Sequential Mutation of a Nanobody Directed at an Archaeal MoaD Family Protein

The target was a MoaD family protein from a Nitrososphaerales archaeon, possibly one domain of a longer chain. MoaD proteins are small sulfur carriers best known from the biosynthesis of the molybdenum cofactor. The binder was a nanobody of 124 residues, and both chains are numbered sequentially from their first residue.

Target sequence: MIKTQVRLLGDLREAMGKEKLEIELSSNLSLKELIEDKLLRYEKLEEHLIDPATKKIRTDIIILVNERSIESSIESEIVKDGDIITLAPVVAGG

Starting nanobody: QVQLQESGGGLVQAGGSLRLSCATSTHKFPSPIMAWFRQAPGKEREFVAVLNTNWGITDYANSVKNRFTISRDNAKNTVYLQMNSLKPEDTAVYYCAAVEPRLDGDWPVEITNWGQGTQVTVSS

Folding the sequences together gives this model.
């Protein structure tokens, strides 16, 4: 059992109405798997993460793991128990 | 702050190609989000292209889509802008930027780490 917290900043926080999501995983997943299998199931989060023109995740979101920027892509980063994953929009809507 | 240095600009005939380079002063990029902007005389600086390595995503201004390609060479710590089918309207100073987030929870865009710029001139 892996317990992780996802923090949502900027317009993501506003869209979801809360800053934090508590996520439980049965096994170690990559950040990509966490996002695709857990986070994108929230309709409001999916609506604000996916650019409707490109059908891809927005280009302006940085991922932090335990308040540090990851050096690689979400495919190569594995979520560990107790990790705090932050989705941080660099460009706020507006 | 990491220094960014653009190169590869010059004079080219319409329809030609150039490749711009943006090198960093360190062994790694200062941000997962690297971008190119340009500023023509008498105009505001405008977005050209962005690459976000966290997600493996690129995006482009409509005026340059399918003509320009942003890419990154991690071994050389260099971001490129391949510019094909150049038009006189592409004439501008081109700037590389590292897009740095504010970690305090408020995320206005502040592009705070610019290169010096490289001039691209496209003649008709």
């Amino acid at each position: 059992m892996i317990k992780t917290q996802v923090r949502l900043l900027g317009d993501l926080r506003e869209a979801m109405g809360k800053e934090k999501l508590e996520i439980e995983l049965s096994s170690n997943l990559s950040l990509k798997e966490l996002i695709e299998d857990k986070l994108l199931r929230y309709e409001k989060l999916e609506e604000h993460l996916i650019d409707p023109a490109t059908k891809k995740i927005r280009t302006d979101i940085i991922i932090l793991v335990n308040e540090r920027s990851i050096e690689s892509s979400i495919e190569s980063e594995i979520v560990k128990d107790g990790d705090i994953i932050t989705l941080a929009p660099v460009v706020a809507g507006g | 702050q990491v220094q960014l240095q653009e190169s590869g600009g010059g004079l080219v005939q319409a329809g030609g190609s150039l490749r711009l380079s943006c090198a960093t002063s360190t062994h790694k990029f200062p941000s997962p989000i690297m971008a190119w902007f340009r500023q023509a005389p008498g105009k505001e600086r405008e977005f050209v292209a962005v690459l976000n390595t966290n997600w493996g995503i690129t995006d482009y201004a409509n005026s340059v889509k399918n003509r320009f390609t942003i890419s990154r060479d991690n071994a050389k710590n260099t971001v490129y802008l391949q510019m094909n089918s150049l038009k006189p309207e592409d004439t501008a100073v081109y700037y590389c930027a590292a897009v740095e987030p504010r970690l305090d929870g408020d995320w206005p865009v502040e592009i705070t780490n610019w290169g010096q710029g490289t001039q691209v001139t496209v003649s008709s």

Every structure and every outcome described here was computed, not measured, so whether any of these designs binds in reality remains unknown.

In the modelled complex, the starting nanobody sat on the target strand around Ile61 to Leu64 and on the loops beside it. Its second CDR lay at the centre. There Trp55 was buried among target residues Ile35, Ile57, Ile61, Ile63, Ile74 and Leu87, while the side chains of Asn52 and Asn54 hydrogen-bonded to the target backbone, Asn52 at Thr59 and Ile61 and Asn54 at Ile63. Val50 and the binder's Ile57 lay against target Thr59. From the first CDR, Lys28 formed a salt bridge with target Glu71, and Pro32 and Ile33 touched target Ile62. In the third CDR, Val99 and Pro101 met target Val90, and Trp107 rested on target Gly10. Each mutant below was built on the best design so far and compared with it.

The first mutant combined Val50 to Tyr, Thr53 to Ser, Val99 to Ile and Trp107 to Arg. Its predicted affinity was lower, and the starting design was kept. Before the change, Val50 packed against target Thr59, Thr53 came only marginally near target Ser72 and Ser73, Val99 lay on target Val90, and Trp107 covered target Gly10. The mutant's model was too uncertain for new contacts to be read. Exchanging the broad aromatic Trp107 for a charged Arg may have contributed, but the four mutations cannot be separated.

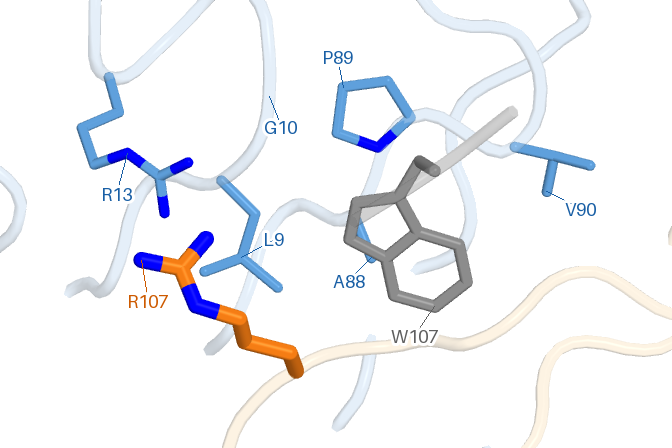
Close-up of Trp107 to Arg, with the variant laid onto the earlier design's pose; the old side chain is gray, the new one orange, and target residues Leu9, Gly10, Arg13, Ala88, Pro89 and Val90 are blue. These views use one predicted model apiece and draw its polar contacts as dashes; the text follows the consensus of the predictions, so the two can differ.

Next came Asn54 to Phe, Ile57 to Tyr, Asp59 to Asn and Val109 to Ala, together. Computed binding went down, and the mutant was dropped. Asn54 had bonded through its side chain to the backbone of target Ile63, packed on Ile70 and shared a backbone-to-backbone hydrogen bond with Ile74. The binder's Ile57 had packed on target Ile57 and Thr59, whereas Asp59 and Val109 had made only slight contact. No reliable contacts could be assigned to the replacements. Phe cannot make the side-chain hydrogen bond of Asn54, which is one possible cause among four simultaneous changes.

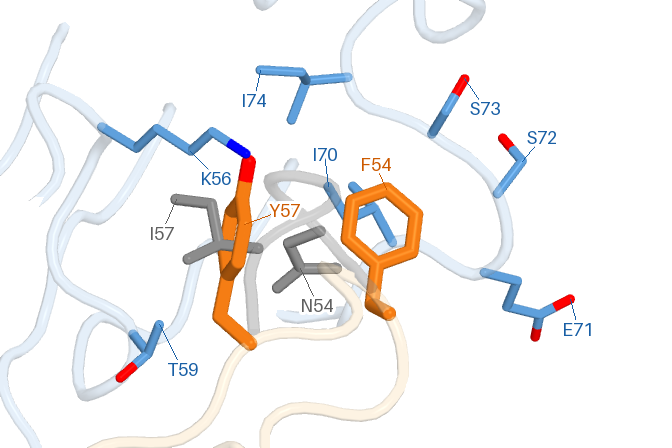
Close-up of Asn54 to Phe and Ile57 to Tyr, with target residues Lys56, Thr59, Ile70, Glu71, Ser72, Ser73 and Ile74.

A single mutation followed, Ile57 to Val in the second CDR. It was expected to enhance affinity, and it became the best design so far. The binder's Ile57 had touched target Ile57 and Thr59; Val57 kept only the contact with Thr59. The gain therefore did not come from a longer list of contacts. A slightly smaller hydrophobic side chain may simply be accommodated more easily here.

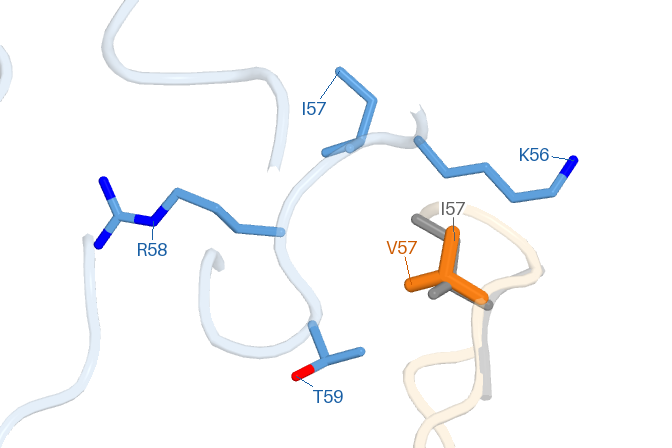
Close-up of Ile57 to Val, with target residues Lys56, Ile57, Arg58 and Thr59.

The following mutant carried Lys28 to Thr, Val57 back to Ile, Pro101 to Val and Glu110 to Gln. Predicted affinity was much lower, so none of the four was retained. In the parent, Lys28 held its salt bridge with target Glu71, Val57 packed on Thr59, Pro101 on Ile62, and Glu110 was only marginally near Val91. The contacts of the mutant could not be resolved. Thr has no charge with which to replace the salt bridge, which may explain part of the loss, though not demonstrably so.

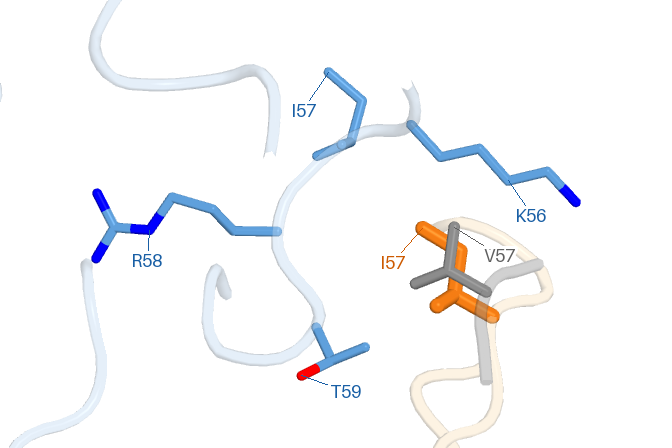
Close-up of Val57 to Ile, with target residues Lys56, Ile57, Arg58 and Thr59.

Asn54 to Glu, Leu103 to Ala, Trp107 to Phe and Pro108 to Leu were then introduced at once. This mutant was expected to reduce affinity severely, and the parent stood. Asn54 had been hydrogen-bonded to the backbone of target Ile63 and Ile70, Leu103 had packed on Leu64, Trp107 on Leu9 and Ala88, and Pro108 on Val90. What replaced these contacts could not be determined. Glu puts a negative charge where a neutral polar side chain had been well used, a plausible cost, but any of the four mutations could have mattered.

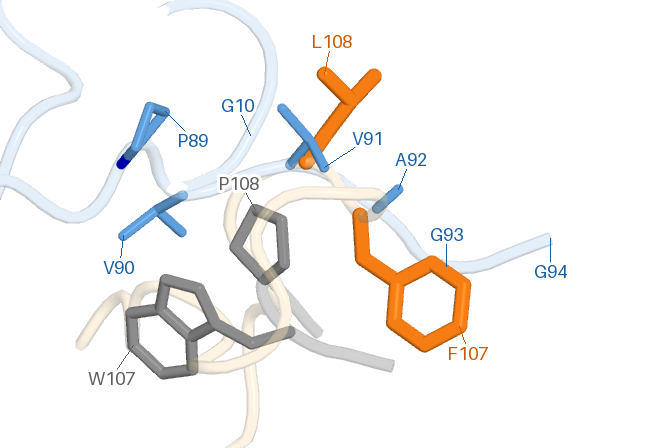
Close-up of Trp107 to Phe and Pro108 to Leu, with the variant laid onto the earlier design's pose and target residues Gly10, Pro89, Val90, Val91, Ala92, Gly93 and Gly94.

Two mutations were paired in the next mutant, Thr53 to Arg and Pro101 to Val. Computed binding went up, and both were carried forward. Thr53 had hardly met target Ser72 and Ser73. Arg53 hydrogen-bonded through its side chain to the backbone of Glu71 and packed on Glu71 and Ser72, while Val101 kept the contact of Pro101 with Ile62. In exchange, Lys28 lost its salt bridge with Glu71, and Asn54 its packing on Ile70. A long, positively charged side chain plausibly suits the surroundings of the acidic Glu71, but the pair does not show which mutation brought the gain.

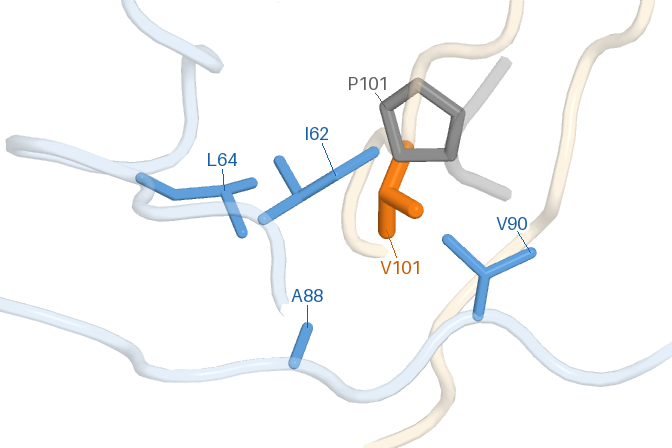
Close-up of Pro101 to Val, with target residues Ile62, Leu64, Ala88 and Val90.

Asp59 to Asn, tested alone, left predicted affinity essentially unchanged, and Asp59 was kept. The binder's Asp59 lay close to target Asp51, a pairing of like charges. Asn59 removed that charge and came only loosely near target Asp51, Thr54 and Thr59. The repulsion was probably too weak in this setting for its removal to count.

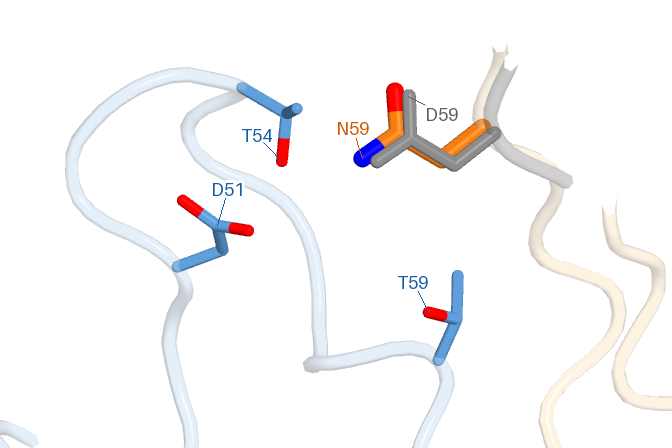
Close-up of Asp59 to Asn, with target residues Asp51, Thr54 and Thr59.

With Val57 to Glu, predicted affinity was lower, and Val57 stayed. The new side chain formed a salt bridge with target Lys56 and packed on Lys56 and Ile57, but the contact of Val57 with Thr59 was gone. The added charge pair evidently did not compensate in the prediction, perhaps because a small hydrophobic side chain suits this position better than a charged one.

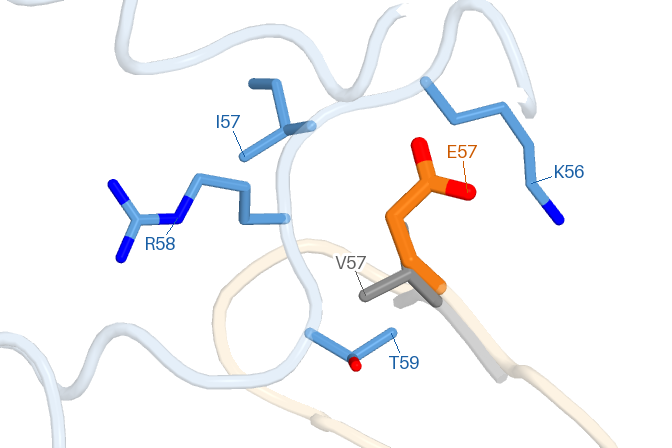
Close-up of Val57 to Glu, with target residues Lys56, Ile57, Arg58 and Thr59.

Another fourfold mutant contained Pro32 to His, Asn54 to Tyr, Val57 to Ala and Val99 to Leu. A large drop in affinity was predicted, and the mutant was set aside. The parent had Pro32 on target Ile62, Val57 on Thr59 and Val99 on Val90, with Asn54 bonded through its side chain to the backbone of Ile63, Ile70 and Ser72. The new interface was not modelled clearly enough to compare. Replacing the compact, polar Asn54 with a bulky aromatic residue is one likely source of trouble, but the data do not isolate it.

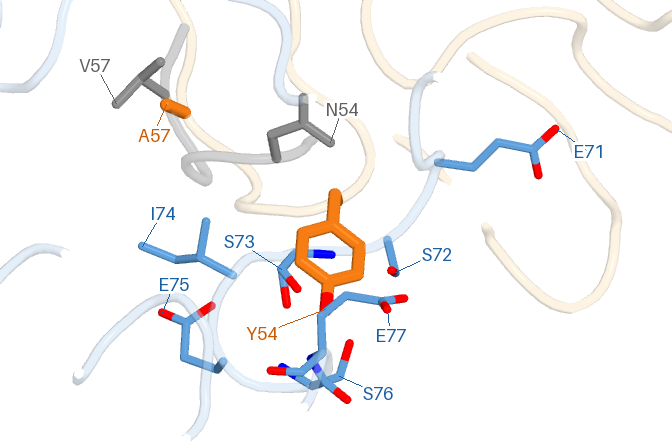
Close-up of Asn54 to Tyr and Val57 to Ala, with the variant laid onto the earlier design's pose and target residues Glu71, Ser72, Ser73, Ile74, Glu75, Ser76 and Glu77.

Val99 to Ala was examined by itself. It was expected to reduce affinity, and Val99 was retained. Val99 had packed on target Val90, whereas Ala99 made no lasting contact. Nearby, Val109 moved into contact with Ile62 and Val90 and gained a backbone-to-backbone hydrogen bond with Val91, while Val101 lost Ile62. These gains did not offset the loss in the prediction, which suggests that the hydrophobic bulk of Val99 is useful against Val90.

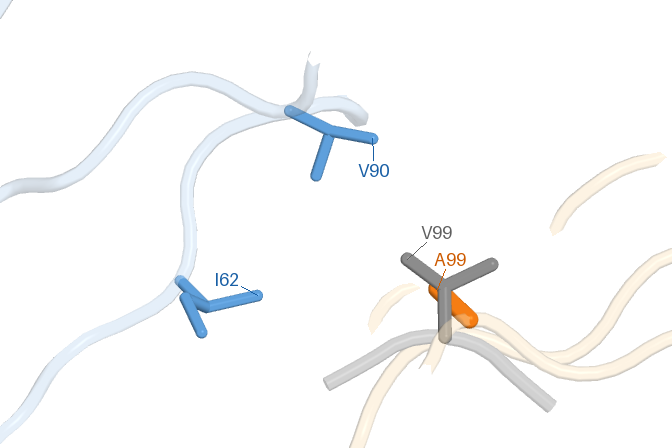
Close-up of Val99 to Ala, with target residues Ile62 and Val90.

The next mutant returned Val101 to Pro and changed Glu110 to Gln. Computed binding went down sharply, and the parent remained the best design so far. Val101 had packed on target Ile62, and Glu110 had lain at the margin of Val90, Val91 and Gly93. The mutant yielded no dependable contacts. The parent's contacts do not explain so large an effect, particularly as Pro101 had itself packed on Ile62 in earlier designs.

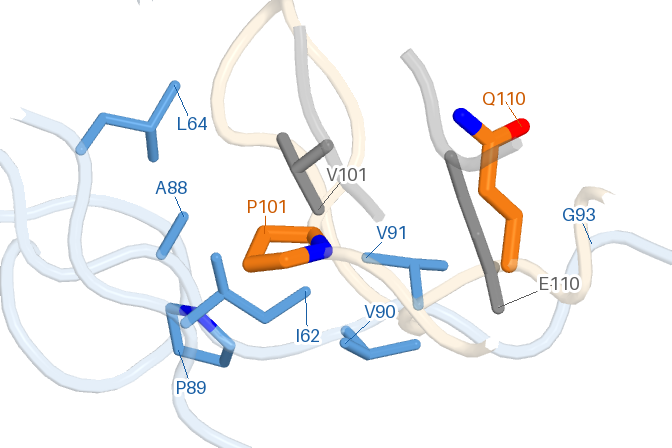
Close-up of Val101 to Pro and Glu110 to Gln, with the variant laid onto the earlier design's pose and target residues Ile62, Leu64, Ala88, Pro89, Val90, Val91 and Gly93.

Pro108 to Leu, previously seen only in company, was now made alone. Predicted affinity was higher, and Leu108 was carried forward. Pro108 had come only slightly near target Leu9, while Leu108 packed on Ala88. A larger hydrophobic side chain probably made better use of this nonpolar patch.

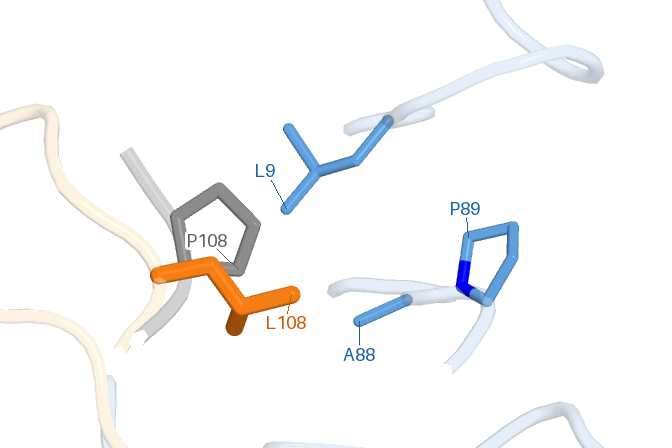
Close-up of Pro108 to Leu, with target residues Leu9, Ala88 and Pro89.

Four mutations were then combined: Ile33 to Leu, Leu103 to Tyr, Asp106 to Glu and Ile111 to Tyr. The mutant was expected to enhance affinity, and all four were kept. Leu33 preserved the contacts of Ile33 with target Asp60 and Ile62. Tyr103 gave up the packing of Leu103 on Leu64 and Glu67. Glu106 formed a salt bridge with Arg13 that Asp106 had not made, and Tyr111 packed on Val90, where Ile111 had made no steady contact. Around them, Val99 packed on Ile62 and Val90 and Trp107 on Leu9, while Val101 lost Ile62, Leu108 lost Ala88 and Glu110 lost Val90. The new pairing of opposite charges is a reasonable candidate for the gain, but it was not tested separately.

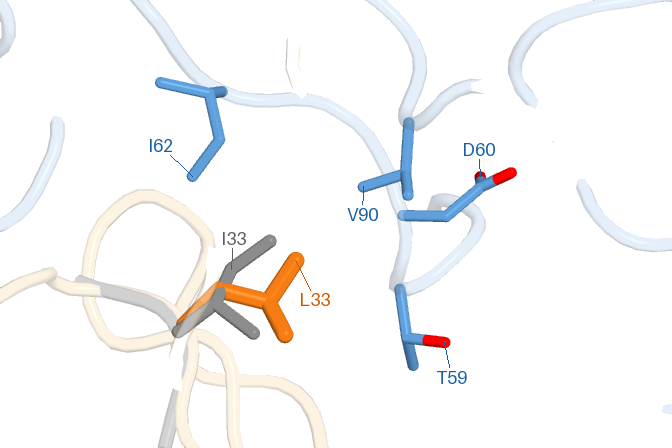
Close-up of Ile33 to Leu, with target residues Thr59, Asp60, Ile62 and Val90.

Lys28 to Thr, on its own, produced no meaningful change in computed binding, and Lys28 was kept. By this stage Lys28 no longer had a steady contact with the target, and Thr28 had none either. With no salt bridge left to lose, the neutral result is unsurprising.

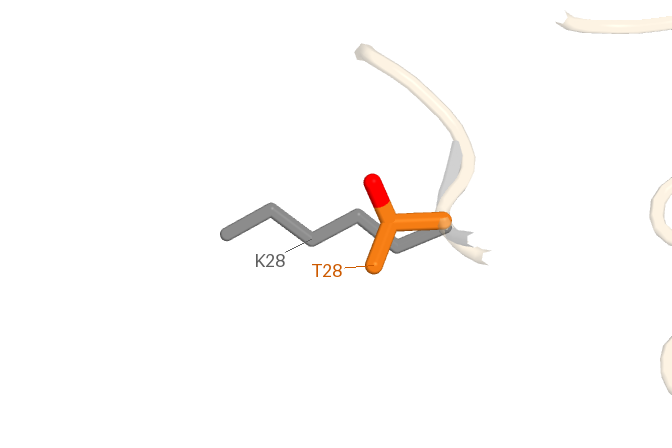
Close-up of Lys28 to Thr, with no target residue close enough to be drawn.

In the second CDR, Asn52 to Phe caused a large fall in predicted affinity and was rejected. The side chain of Asn52 had hydrogen-bonded to the backbone of target Thr59 and Ile61 and had packed on Thr59. The pose of Phe52 was not reliable. Phe has no polar group in its side chain to replace those hydrogen bonds, which probably accounts for much of the loss.

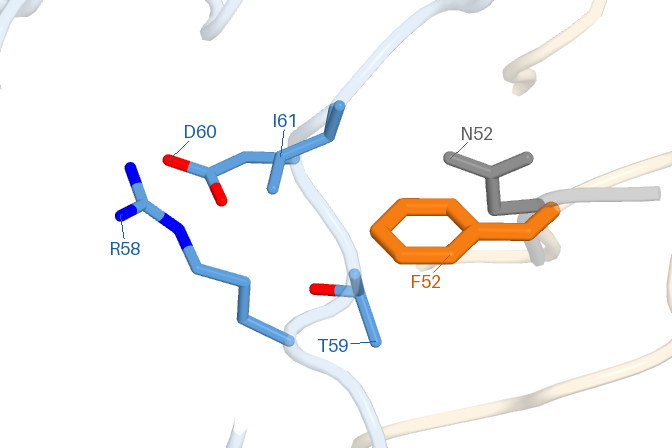
Close-up of Asn52 to Phe, with the variant laid onto the earlier design's pose and target residues Arg58, Thr59, Asp60 and Ile61.

Asn54 to Leu was also tried singly. Predicted affinity was lower, and Asn54 remained. Leu54 packed on target Ile62, Ile63 and Ile70 and kept the backbone-to-backbone hydrogen bond with Ile74, but the side-chain hydrogen bonds to the backbone of Ile63, Ile70 and Ser72 disappeared. Elsewhere, Asp59 gained Thr59 and Glu106 gained Leu9, while Trp55 lost Leu87 and Trp107 lost Leu9. Extra hydrophobic contact apparently did not replace the lost polar interactions.

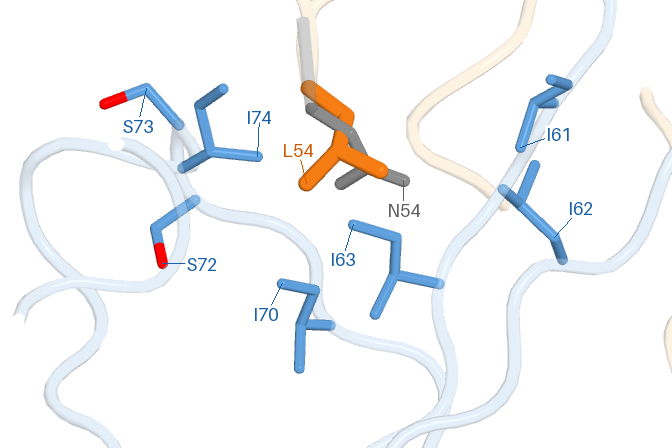
Close-up of Asn54 to Leu, with target residues Ile61, Ile62, Ile63, Ile70, Ser72, Ser73 and Ile74.

Val57 to Trp was expected to reduce affinity strongly, and Val57 was again kept. Trp57 packed on target Lys56 and Ile57 and hydrogen-bonded through its side chain to the backbone of Ile57. Trp55 gained a hydrogen bond to the backbone of Arg58, and Asp59 packed on Thr59. Against this, position 57 lost its contact with Thr59, as did Val50, and Trp55 lost Leu87. The large aromatic side chain was probably too bulky here and appears to have disturbed its neighbours.

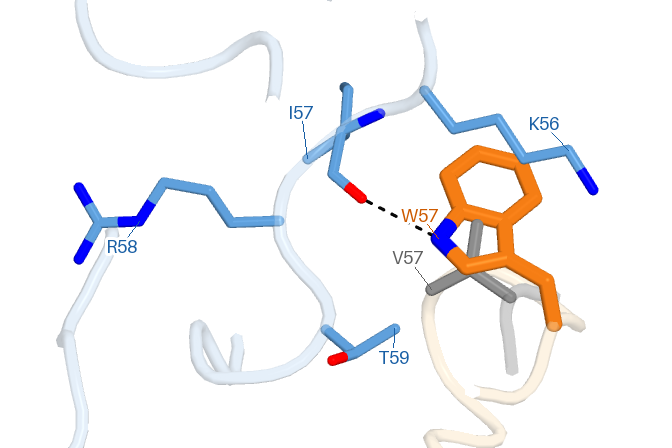
Close-up of Val57 to Trp, with target residues Lys56, Ile57, Arg58 and Thr59.

The overall best was therefore the mutant that had introduced Leu33, Tyr103, Glu106 and Tyr111, which also carried Arg53, Val57, Val101 and Leu108 from earlier steps. Its predicted affinity was far higher than that of the starting design, and its interface was modelled with confidence. In that model Arg53 no longer had a listed contact of its own; the framework residue Arg72 instead formed a salt bridge with target Glu71.

Best design: QVQLQESGGGLVQAGGSLRLSCATSTHKFPSPLMAWFRQAPGKEREFVAVLNRNWGVTDYANSVKNRFTISRDNAKNTVYLQMNSLKPEDTAVYYCAAVEVRYDGEWLVEYTNWGQGTQVTVSS

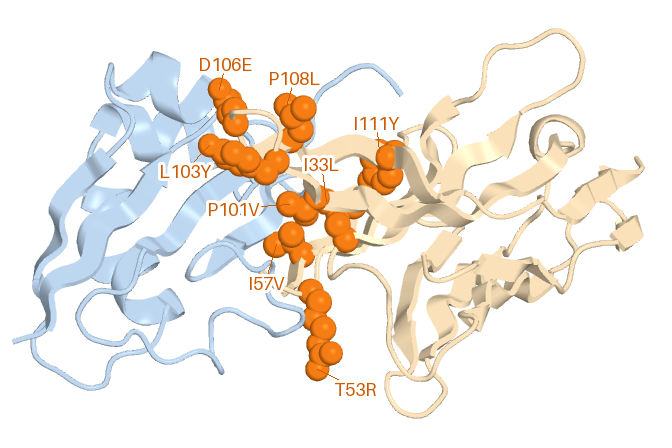
The whole final complex, with the target pale blue, the binder pale orange, and the side chains that differ from the start shown as orange spheres.

Taken together, the predictions favor a binder whose second CDR holds the centre of this site with a few well-matched side chains. Positions 52 and 54 call for Asn, whose side chain hydrogen-bonds to the target backbone. Phe at 52 and Leu at 54 were each unfavorable alone, and Phe, Glu and Tyr at 54 appeared only in mutants that lost. Position 57, against target Thr59, favors the small, branched Val. Ile, Glu and Trp each compared poorly with it directly, even when Glu or Trp gained polar contacts; Tyr and Ala were tested only in losing combinations. Trp55, buried among target isoleucines and Leu87, was never changed, so its importance is inferred from its contacts alone.

In the third CDR, the nonpolar surface around target Ile62, Ala88 and Val90 favors hydrophobic side chains. Val99 should not be cut back to Ala, and Leu was preferred to Pro at 108. Val at 101 is supported less firmly, since it was always changed alongside other positions. Trp107 is best left in place, with the caution that Arg and Phe were tried there only within larger sets. Opposite charges may help at the edges, with an acidic residue such as Glu106 facing target Arg13 and a basic one near target Glu71, although neither effect was isolated. Positions 28 and 59 offered little, as removing the charge from either left the prediction unchanged in the backgrounds tested. What the predictions advise against is bulk or charge at position 57, and the loss of the Asn side chains that hydrogen-bond to the target backbone.